# Designing a minibinder for an EfeO-type cupredoxin-like domain

The target is an EfeO-type cupredoxin-like domain-containing protein from Chloroflexota.

Target sequence: MRKNLAWLAVASLLSVACFNAEARTVPAPEEIDVSQASASAIHISAKGYQFDLPASSAKAGTIDFVVHNDSLNEHEFVIVPYEGDRYGMPIGEIEPFGGGETKALRVQLQPGSYRFVCLVISVVNGTPKSDMSRGMNAAFEVTR

Starting binder sequence: MTAYEFVLEFLGAVLSREELQAFLAEISKQPLTDEDFDRFLETFRIDPDLRQAVKLKWQRYRAR

Predicted starting complex, target first:
């Protein structure tokens, strides 16, 4: 638990001068009830060790992702910036959920390149493998 | 989640007992940077295909 990073964000608000207040008003990623997902929500299926996407891009702004786990295994859904063959800091997640379950995530995305990944690690024939390395790493572009 | 719990939960499946003890000893000396963490993954010869997932778990843990 890294409370100091959260306190640093609070401390920057206390420094006063209202110059960059708009950057601090961007809503944090939020798991929402599936019934609250917008009509324009992107519906994703996690099947086997792949994310099935209806499209590989969307316009920037508030995006609702509805993720259905169509497998027998627990999976998660993690959004990671991806530019120049490098991953950035994860910016949103649905924590691991079981087969047959559906979860929804509301997130603000800026224009850029992203990856959807599952970071669950399991042992396959005596060797640890991540779901990411088994195929749960889907490219997604966000445009103006 | 404590640093000890992170190590057991996410690295316990990929490191030997001796490697876990060495890693825990190192993190008790000073806070790790992302570069230090990358060095440990290379030192313990974590499978390249697995390293990215472990690093993303580490970064997520740090952000919380």
């Amino acid at each position: 638990m890294r409370k100091n990073l959260a306190w640093l964000a609070v401390a920057s608000l206390l420094s006063v001068a209202c110059f960059n207040a708009e950057a601090r008003t961007v809503p944090a990623p939020e798991e929402i009830d599936v019934s609250q997902a917008s009509a324009s929500a992107i519906h994703i299926s996690a099947k086997g060790y792949q994310f099935d996407l209806p499209a590989s891009s969307a316009k920037a702004g508030t995006i609702d992702f509805v993720v259905h786990n169509d497998s027998l295994n627990e999976h998660e859904f993690v959004i990671v910036p991806y530019e120049g063959d490098r991953y950035g800091m994860p910016i949103g997640e649905i924590e691991p959920f079981g087969g047959g379950e559906t979860k929804a995530l509301r997130v603000q995305l800026q224009p850029g390149s992203y990856r959807f990944v599952c970071l669950v690690i399991s042992v396959v024939n005596g060797t640890p493998k991540s779901d990411m390395s088994r195929g749960m790493n889907a490219a997604f572009e966000v445009t103006r | 989640m404590t640093a000890y719990e992170f190590v057991l939960e996410f690295l316990g499946a990929v490191l030997s007992r001796e490697e876990l003890q060495a890693f825990l000893a190192e993190i008790s000396k000073q806070p790790l940077t992302d570069e230090d963490f990358d060095r440990f993954l290379e030192t313990f010869r974590i499978d390249p295909d697995l390293r990215q997932a472990v690093k993303l778990k580490w970064q997520r843990y740090r952000a919380r």

Every structure and binding effect here is a computed estimate, and none has been measured.

## Design 1

Problem: State how the I27V substitution in the starting binder alters its predicted interaction with the target.

Solution: The predicted interaction is essentially unaltered. Binder position 27, in helix 2, makes no lasting target contact as either isoleucine or valine, so removing one carbon costs the interface nothing obvious. The starting binder remains the current lead.

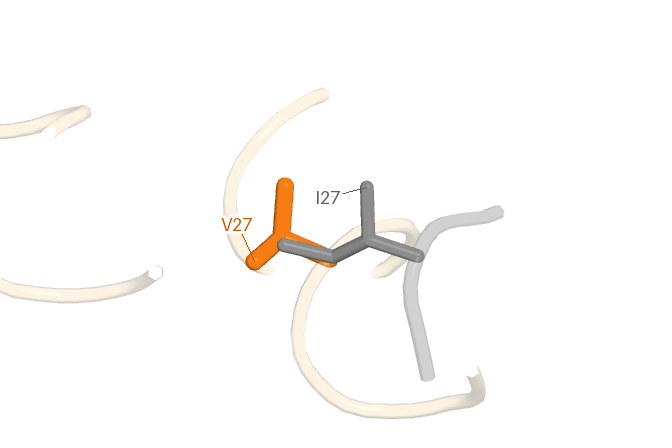
I27V, with the old side chain in gray and the new one in orange; target residues, blue in these close-ups, are too distant to appear. Each close-up shows one of several predicted models, with close polar atoms joined by dashes; the description keeps to bonds found in a majority of the models.

## Design 2

Problem: Classify the Q52W, V54T, R60K variant as affinity-enhancing, affinity-reducing or neutral in the prediction.

Solution: Affinity-reducing, as predicted, so the changes are dropped. All three lie in binder helix 4. In the current lead, Q52 rests against the target's Y87 and M132, V54 grazes its I121, and R60 forms salt bridges with its E76 and E93. The variant cannot be placed reliably on the target, so its contacts are unknown. Tryptophan's bulk, threonine's polarity or lysine's shorter reach could each contribute.

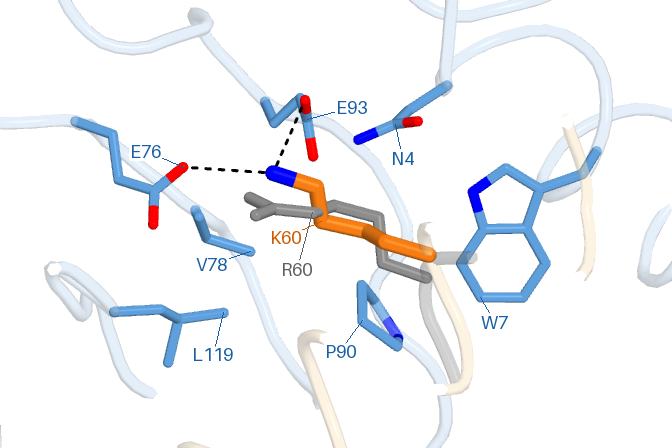
R60K, with target residues including E76, P90 and E93.

## Design 3

Problem: Predicted gain, loss or no change from R17P?

Solution: No appreciable change is predicted. Neither arginine nor proline at this position in binder helix 2 holds a contact with the target. Elsewhere, the binder's D49 settles against the target's S133, with no evident benefit. The current lead stays as it is.

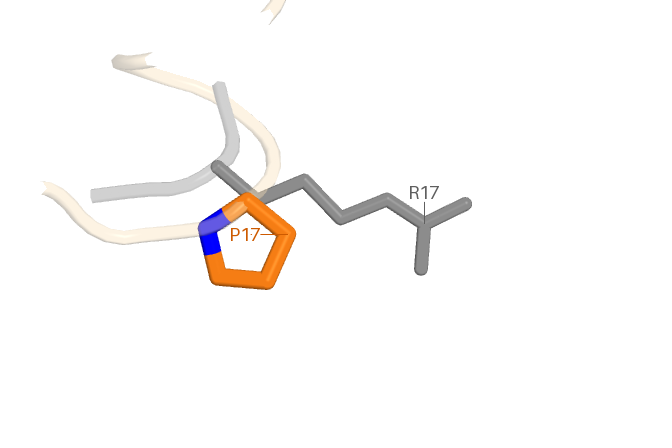
R17P, with no target residue near enough to draw.

## Design 4

Problem: Could you say whether, after L24A, the binder is expected to attach to the target better than before?

Solution: Yes, it is expected to attach better, and this becomes the current lead. Position 24 in binder helix 2 has no steady contact with the target before or after, but the binder shifts its position on the target. A smaller side chain may let the helices settle differently, though direct contacts do not explain the gain.

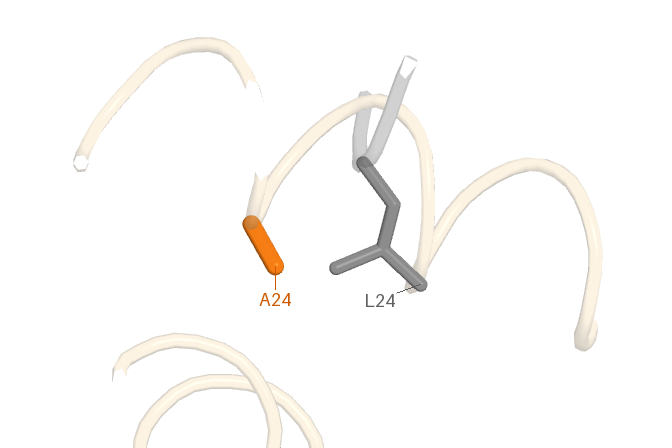
L24A, with no target residue close enough to show.

## Design 5

Problem: Would D49R, V54P and R62E together disrupt predicted binding?

Solution: Yes, predicted binding is severely disrupted, and the changes are discarded. These helix 4 residues make only glancing contacts in the current lead: D49 with the target's S130 and S133, V54 with its I121, and R62 with its M89. The variant has no dependable bound arrangement. Proline lacks the backbone NH needed for helical hydrogen bonding, making V54P a plausible cause, but the two charge reversals cannot be excluded.

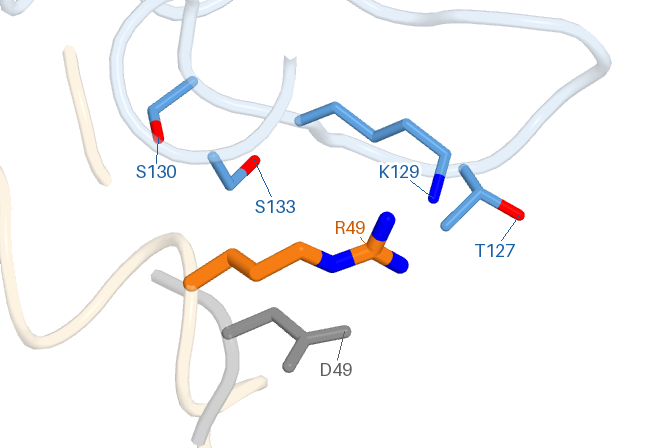
D49R laid onto the earlier design's pose, beside target residues T127, K129, S130 and S133.

## Design 6

Problem: State how L56V, A63I and R64A together alter the modelled interaction.

Solution: The modelled interaction is greatly diminished, so the current lead stands. In that lead, L56 of helix 4 fills a largely hydrophobic patch formed by the target's V80, Y87, P90, L119 and M132. The binder's A63 brushes the target's M89, and its terminal R64 pairs with the target's E93 and E95. The variant's placement is uncertain. Valine may underfill the patch and alanine cannot form salt bridges, but their effects are not separated here.

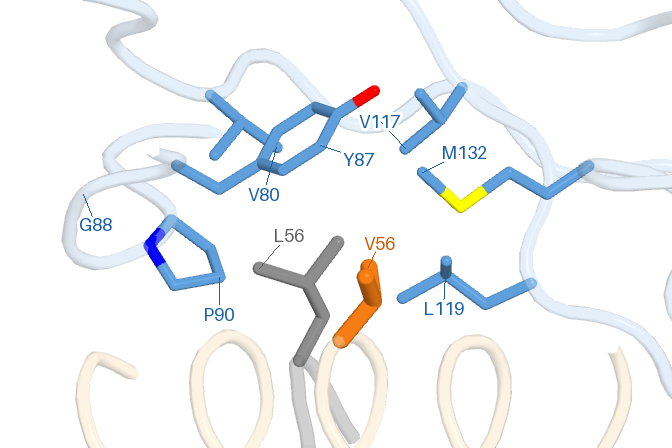
L56V laid onto the earlier design's pose, among target residues including V80, Y87, P90, L119 and M132.

## Design 7

Problem: Is the A13I, V54L, Q59A variant predicted to be affinity-enhancing, affinity-reducing or neutral?

Solution: It is predicted to be affinity-enhancing, and all three changes enter the current lead. In binder helix 1, A13 only skims the target's V123 and P128, whereas I13 lies against the strand residues I121, S122 and V123. In helix 4, L54 turns a marginal contact with the target's I121 into firm packing, and A59 keeps the contact Q59 has with its M89. Better hydrophobic coverage around I121 is a reasonable explanation, although no single change can take the credit.

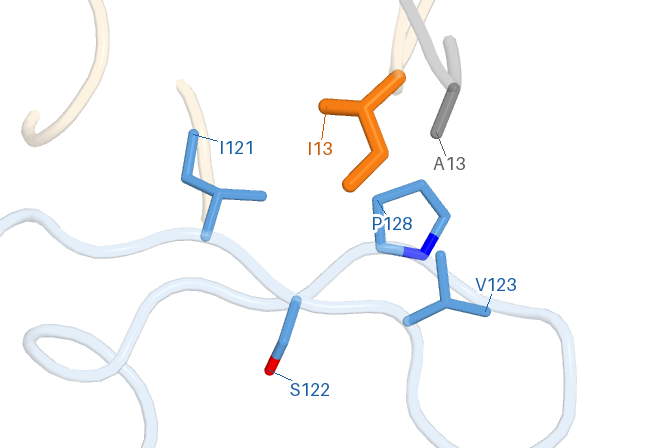
A13I, beside target residues I121, S122, V123 and P128.

## Design 8

Problem: Gain, loss or no change in predicted binding from L50M, L54P and K57R?

Solution: A large predicted loss, and none of the changes is kept. In the current lead, all three helix 4 residues touch the target's I121. L50 also meets the target's P128, K129 and S130, while K57 lies against its L119 and hydrogen-bonds to that residue's backbone. No trustworthy complex emerges for the variant. As in design 5, proline at 54 may distort the main binding helix, though again it has company.

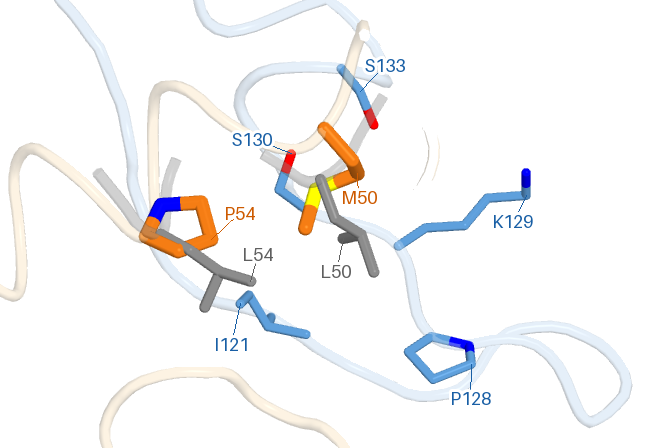
L50M and L54P laid onto the earlier design's pose, near target residues including I121, P128, K129 and S130.

## Design 9

Problem: Could you say whether the binder is predicted to attach better after F10H?

Solution: Yes, it is predicted to attach better, and H10 joins the current lead. Neither phenylalanine nor the smaller, more polar histidine at this helix 1 position keeps contact with the target. The binder's V14 even loses its packing against the target's P128, so the contacts do not account for the improvement.

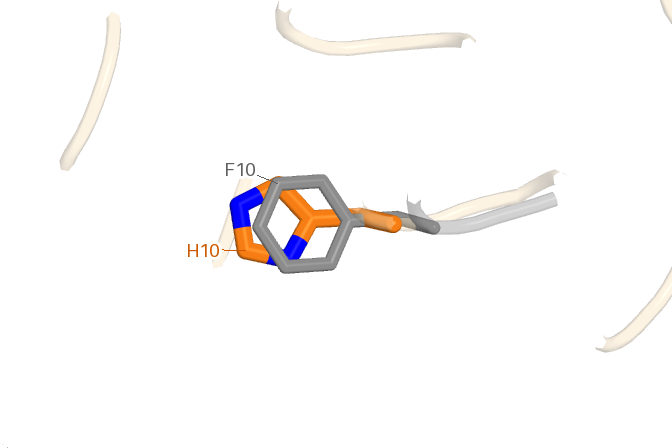
F10H, with no target residue within drawing range.

## Design 10

Problem: Would T33S, D34P and F40L be expected to disrupt binding?

Solution: No, they enhance predicted binding and are carried forward. Binder position 33 is in a loop, and 34 and 40 are in helix 3; none steadily touches the target in either form. The binder's V14 regains the target's P128. Proline often suits the start of a helix, where 34 sits, so an effect on the binder's fold is possible, but the three changes cannot be judged separately.

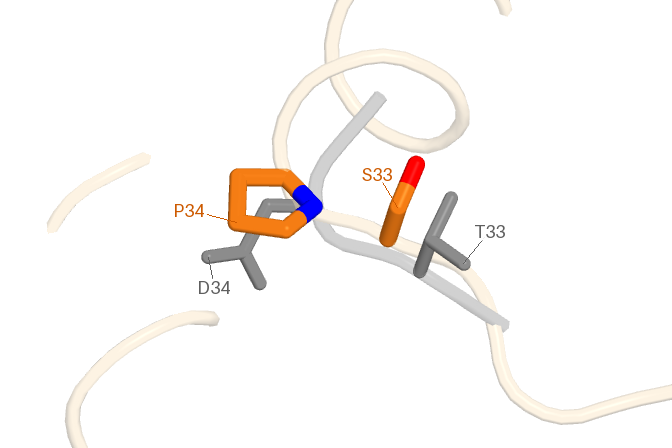
D34P and T33S, with no target residue near enough to appear.

## Design 11

Problem: State how V14I, Q30R and R60W alter the predicted interaction.

Solution: They leave the predicted interaction about the same and are not adopted. In binder helix 1, I14 touches the target's P128 as V14 does, and loop position 30 stays clear of the target. W60 gives up arginine's salt bridges to the target's E76 and E93, instead lying along P90, I91, G92 and E93 and hydrogen-bonding to E93. The binder's A59 also reaches the target's P90, and its D49 trades a backbone hydrogen bond with the target's S130 for packing on S133. The broad ring may compensate for the lost charge pairing.

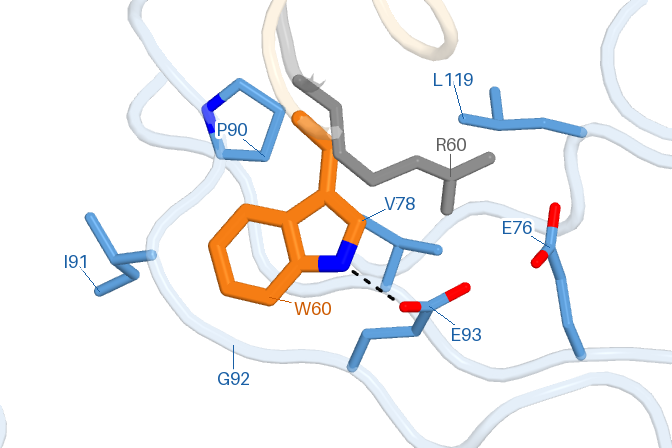
R60W, with target residues including E76, P90, I91, G92 and E93.

## Design 12

Problem: Classify the predicted effect of L50I, Q52F and R60H as affinity-enhancing, affinity-reducing or neutral.

Solution: Strongly affinity-reducing in the prediction, so the current lead is retained. The binder's I50 and F52 keep their predecessors' target partners. H60 touches the target's P90 and hydrogen-bonds to E93, but forms no salt bridges. The binder's I13 and K57 both lose the target's I121, despite new contacts elsewhere, including a salt bridge from K57 to the target's E76. Design 11 tolerates losing the salt bridges at 60, so poorer coverage of I121, or histidine's smaller surface, may matter more.

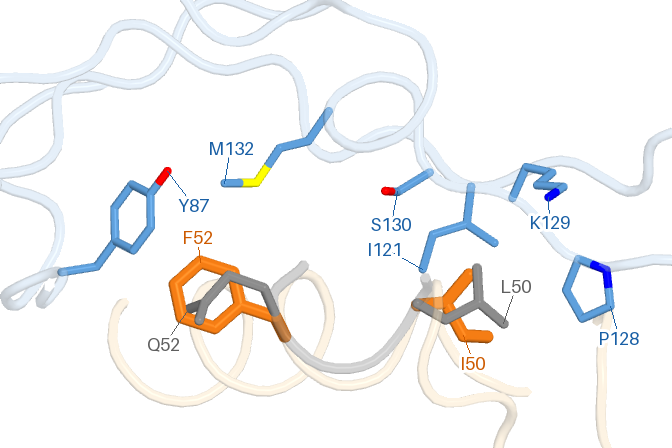
L50I and Q52F, with target residues including Y87, I121, P128 and M132.

## Design 13

Problem: Predicted gain, loss or no change from L8T, I27V and R45G?

Solution: A predicted gain, and this design becomes the current lead. The binder positions lie in helix 1, helix 2 and a loop, respectively, without stable target contacts before or after. The binder's D49 gains packing on the target's S133 but loses its backbone hydrogen bond with S130, while binder residues V14 and L50 lose the target's P128 and K129, respectively. These contacts do not explain the gain. I27V alone is neutral in design 1, which tentatively points to the other changes or the combination.

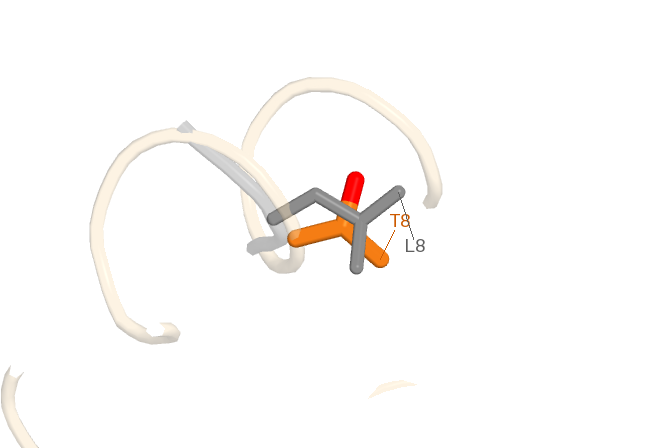
L8T, with no target residue close enough to draw.

## Design 14

Problem: Could you say whether K57E is expected to make the binder attach better?

Solution: No, it is expected to attach less well, and K57 stays. The lysine hydrogen-bonds to the backbone of the target's L119 and lies against L119 and I121. Glutamate keeps only the L119 packing and brings a negative charge near the target's E76. Repulsion and the lost contacts probably outweigh a regained contact between the binder's L50 and the target's K129.

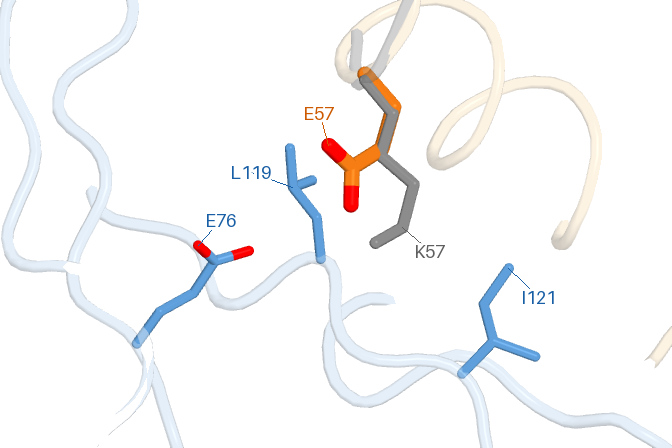
K57E, beside target residues E76, L119 and I121.

## Design 15

Problem: Would I13P, A53L and A59V disrupt modelled binding?

Solution: Yes, modelled binding is badly disrupted, and the current lead is unchanged. Proline in binder helix 1 reduces I13's packing to faint contacts with the target's I121, V123 and P128. In helix 4, L53 presses against the target's L119, I121, S130 and M132, much of which alanine only grazes, and V59 keeps the target's M89. Although binder residues V14 and L50 gain contacts, Q52, L56 and K57 lose the target's M132, P90 and I121, respectively. Leucine may wedge the surfaces apart, or proline may distort helix 1.

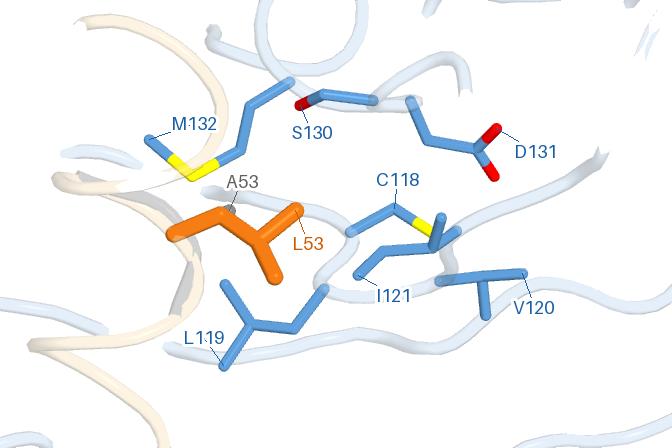
A53L, among target residues including L119, I121, S130 and M132.

## Design 16

Problem: State how L56F, K57R and A59V alter the computed interaction.

Solution: The computed interaction is sharply diminished, so these changes are dropped. The binder's F56 touches the same five target residues as leucine. R57 keeps the hydrogen bond and packing with the target's L119 but loses I121, and V59 reaches the target's P90 as well as M89. The binder's V14 and L50 also gain contacts. This pattern hardly explains so large a loss, though a rigid ring may fit the patch less comfortably than leucine.

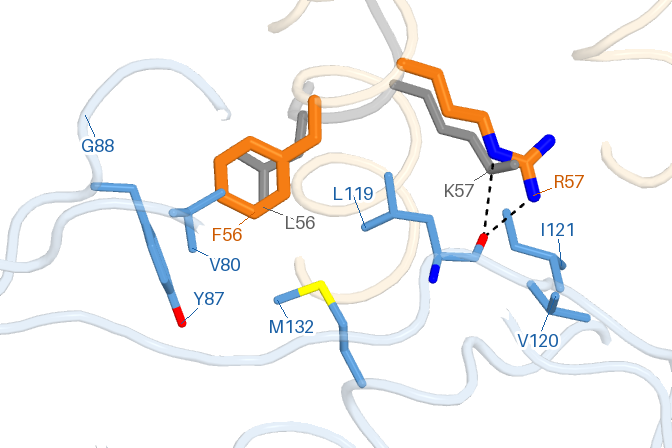
L56F and K57R, with target residues including V80, Y87, L119, I121 and M132.

## Design 17

Problem: Classify the L50Q variant as affinity-enhancing, affinity-reducing or neutral in the prediction.

Solution: It is predicted to be affinity-reducing, and L50 is retained. Leucine covers the target's I121 and P128. Glutamine keeps P128 and hydrogen-bonds to its backbone, but leaves I121. The binder's K57 also loses I121, while its V14 regains P128. A new polar bond apparently does not repay uncovering this hydrophobic target residue.

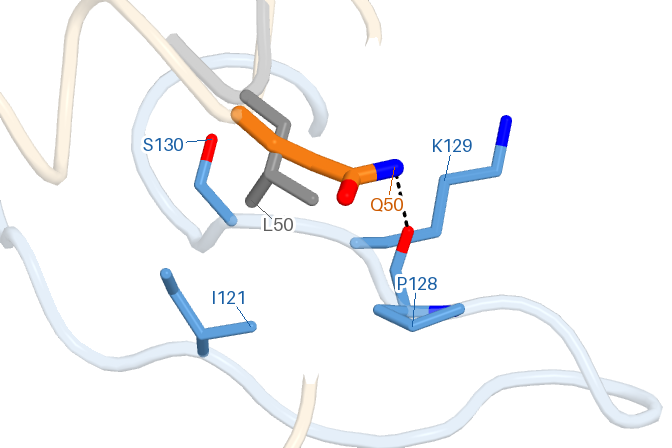
L50Q, near target residues I121, P128, K129 and S130.

## Design 18

Problem: Gain, loss or no change in predicted binding from L56Y?

Solution: A large predicted loss, so the current lead keeps leucine. Tyrosine still meets the target's V80, Y87, P90 and L119 and adds a hydrogen bond to the backbone of its G88, but loses M132. The target's M89 now touches the binder's P34 instead of A59. The long, polar-tipped ring probably fits this patch poorly and changes how the binder sits.

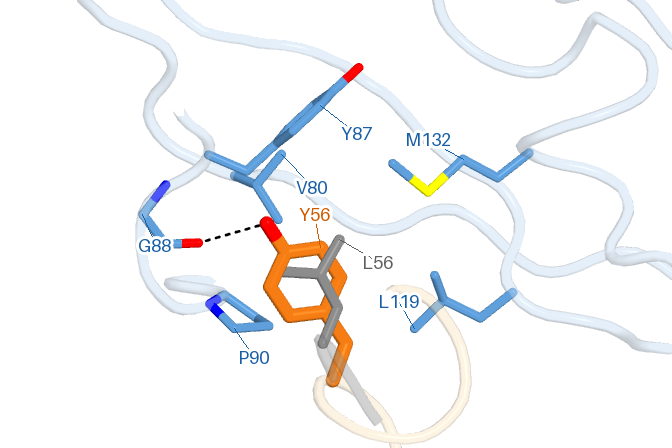
L56Y, with target residues V80, Y87, G88, P90, L119 and M132.

## Design 19

Problem: Could you say whether L56V by itself is predicted to make the binder attach better?

Solution: No, it is predicted to attach less well and is not kept. Valine retains the target's Y87, P90 and L119 but no longer reaches V80 or M132, and the target's M89 switches from the binder's A59 to A63. Valine seems too short for the patch, and it also favors helices less than leucine does. This suggests that L56V contributes to the loss in design 6.

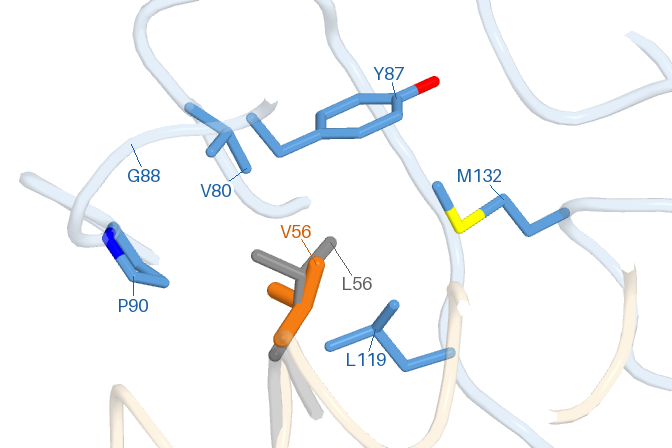
L56V, with target residues V80, Y87, G88, P90, L119 and M132.

## What this target wants from a binder

Design 13 is the best overall, with far better predicted binding than the starting binder and a confidently modelled interface. It carries L8T, F10H, A13I, L24A, I27V, T33S, D34P, F40L, R45G, V54L and Q59A.

Final binder sequence: MTAYEFVTEHLGIVLSREELQAFAAEVSKQPLSPEDFDRLLETFGIDPDLRQALKLKWARYRAR

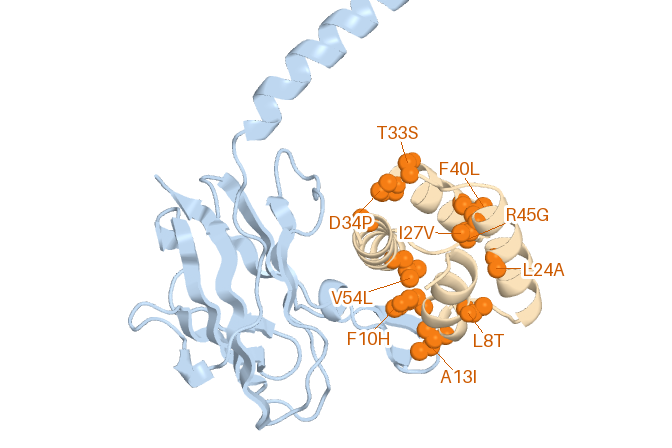
The whole final complex, with the target in pale blue, the binder in pale orange and side chains that differ from the start as orange spheres.

The predictions favor an interface carried by binder helix 4, with help from helix 1. At binder position 56 they favor leucine, which spans the target's V80, Y87, P90, L119 and M132; valine appears too small, and both designs with an aromatic ring there fare much worse. They also favor aliphatic coverage of the target's I121 by the binder's I13, L50 and L54. Lysine at binder position 57 adds to that cover and hydrogen-bonds to the backbone of the target's L119.

Around this core, the binder's Q52 rests on the target's Y87 and M132, D49 on its S133 and A59 on its M89. Small residues at binder positions 53 and 59 look safest, though larger ones appear only in combinations. The binder's R60 and R64 complement the target's acidic edge, R60 pairing with E76 and E93 and R64 with E93, although tryptophan at 60 seems tolerable. Changes away from the interface can also improve predicted binding, for reasons the contacts leave open.

The predictions argue against a negative charge at binder position 57, against trading hydrophobic fit for a hydrogen bond at 50 or 56 and, less directly, against proline within the helices that touch the target.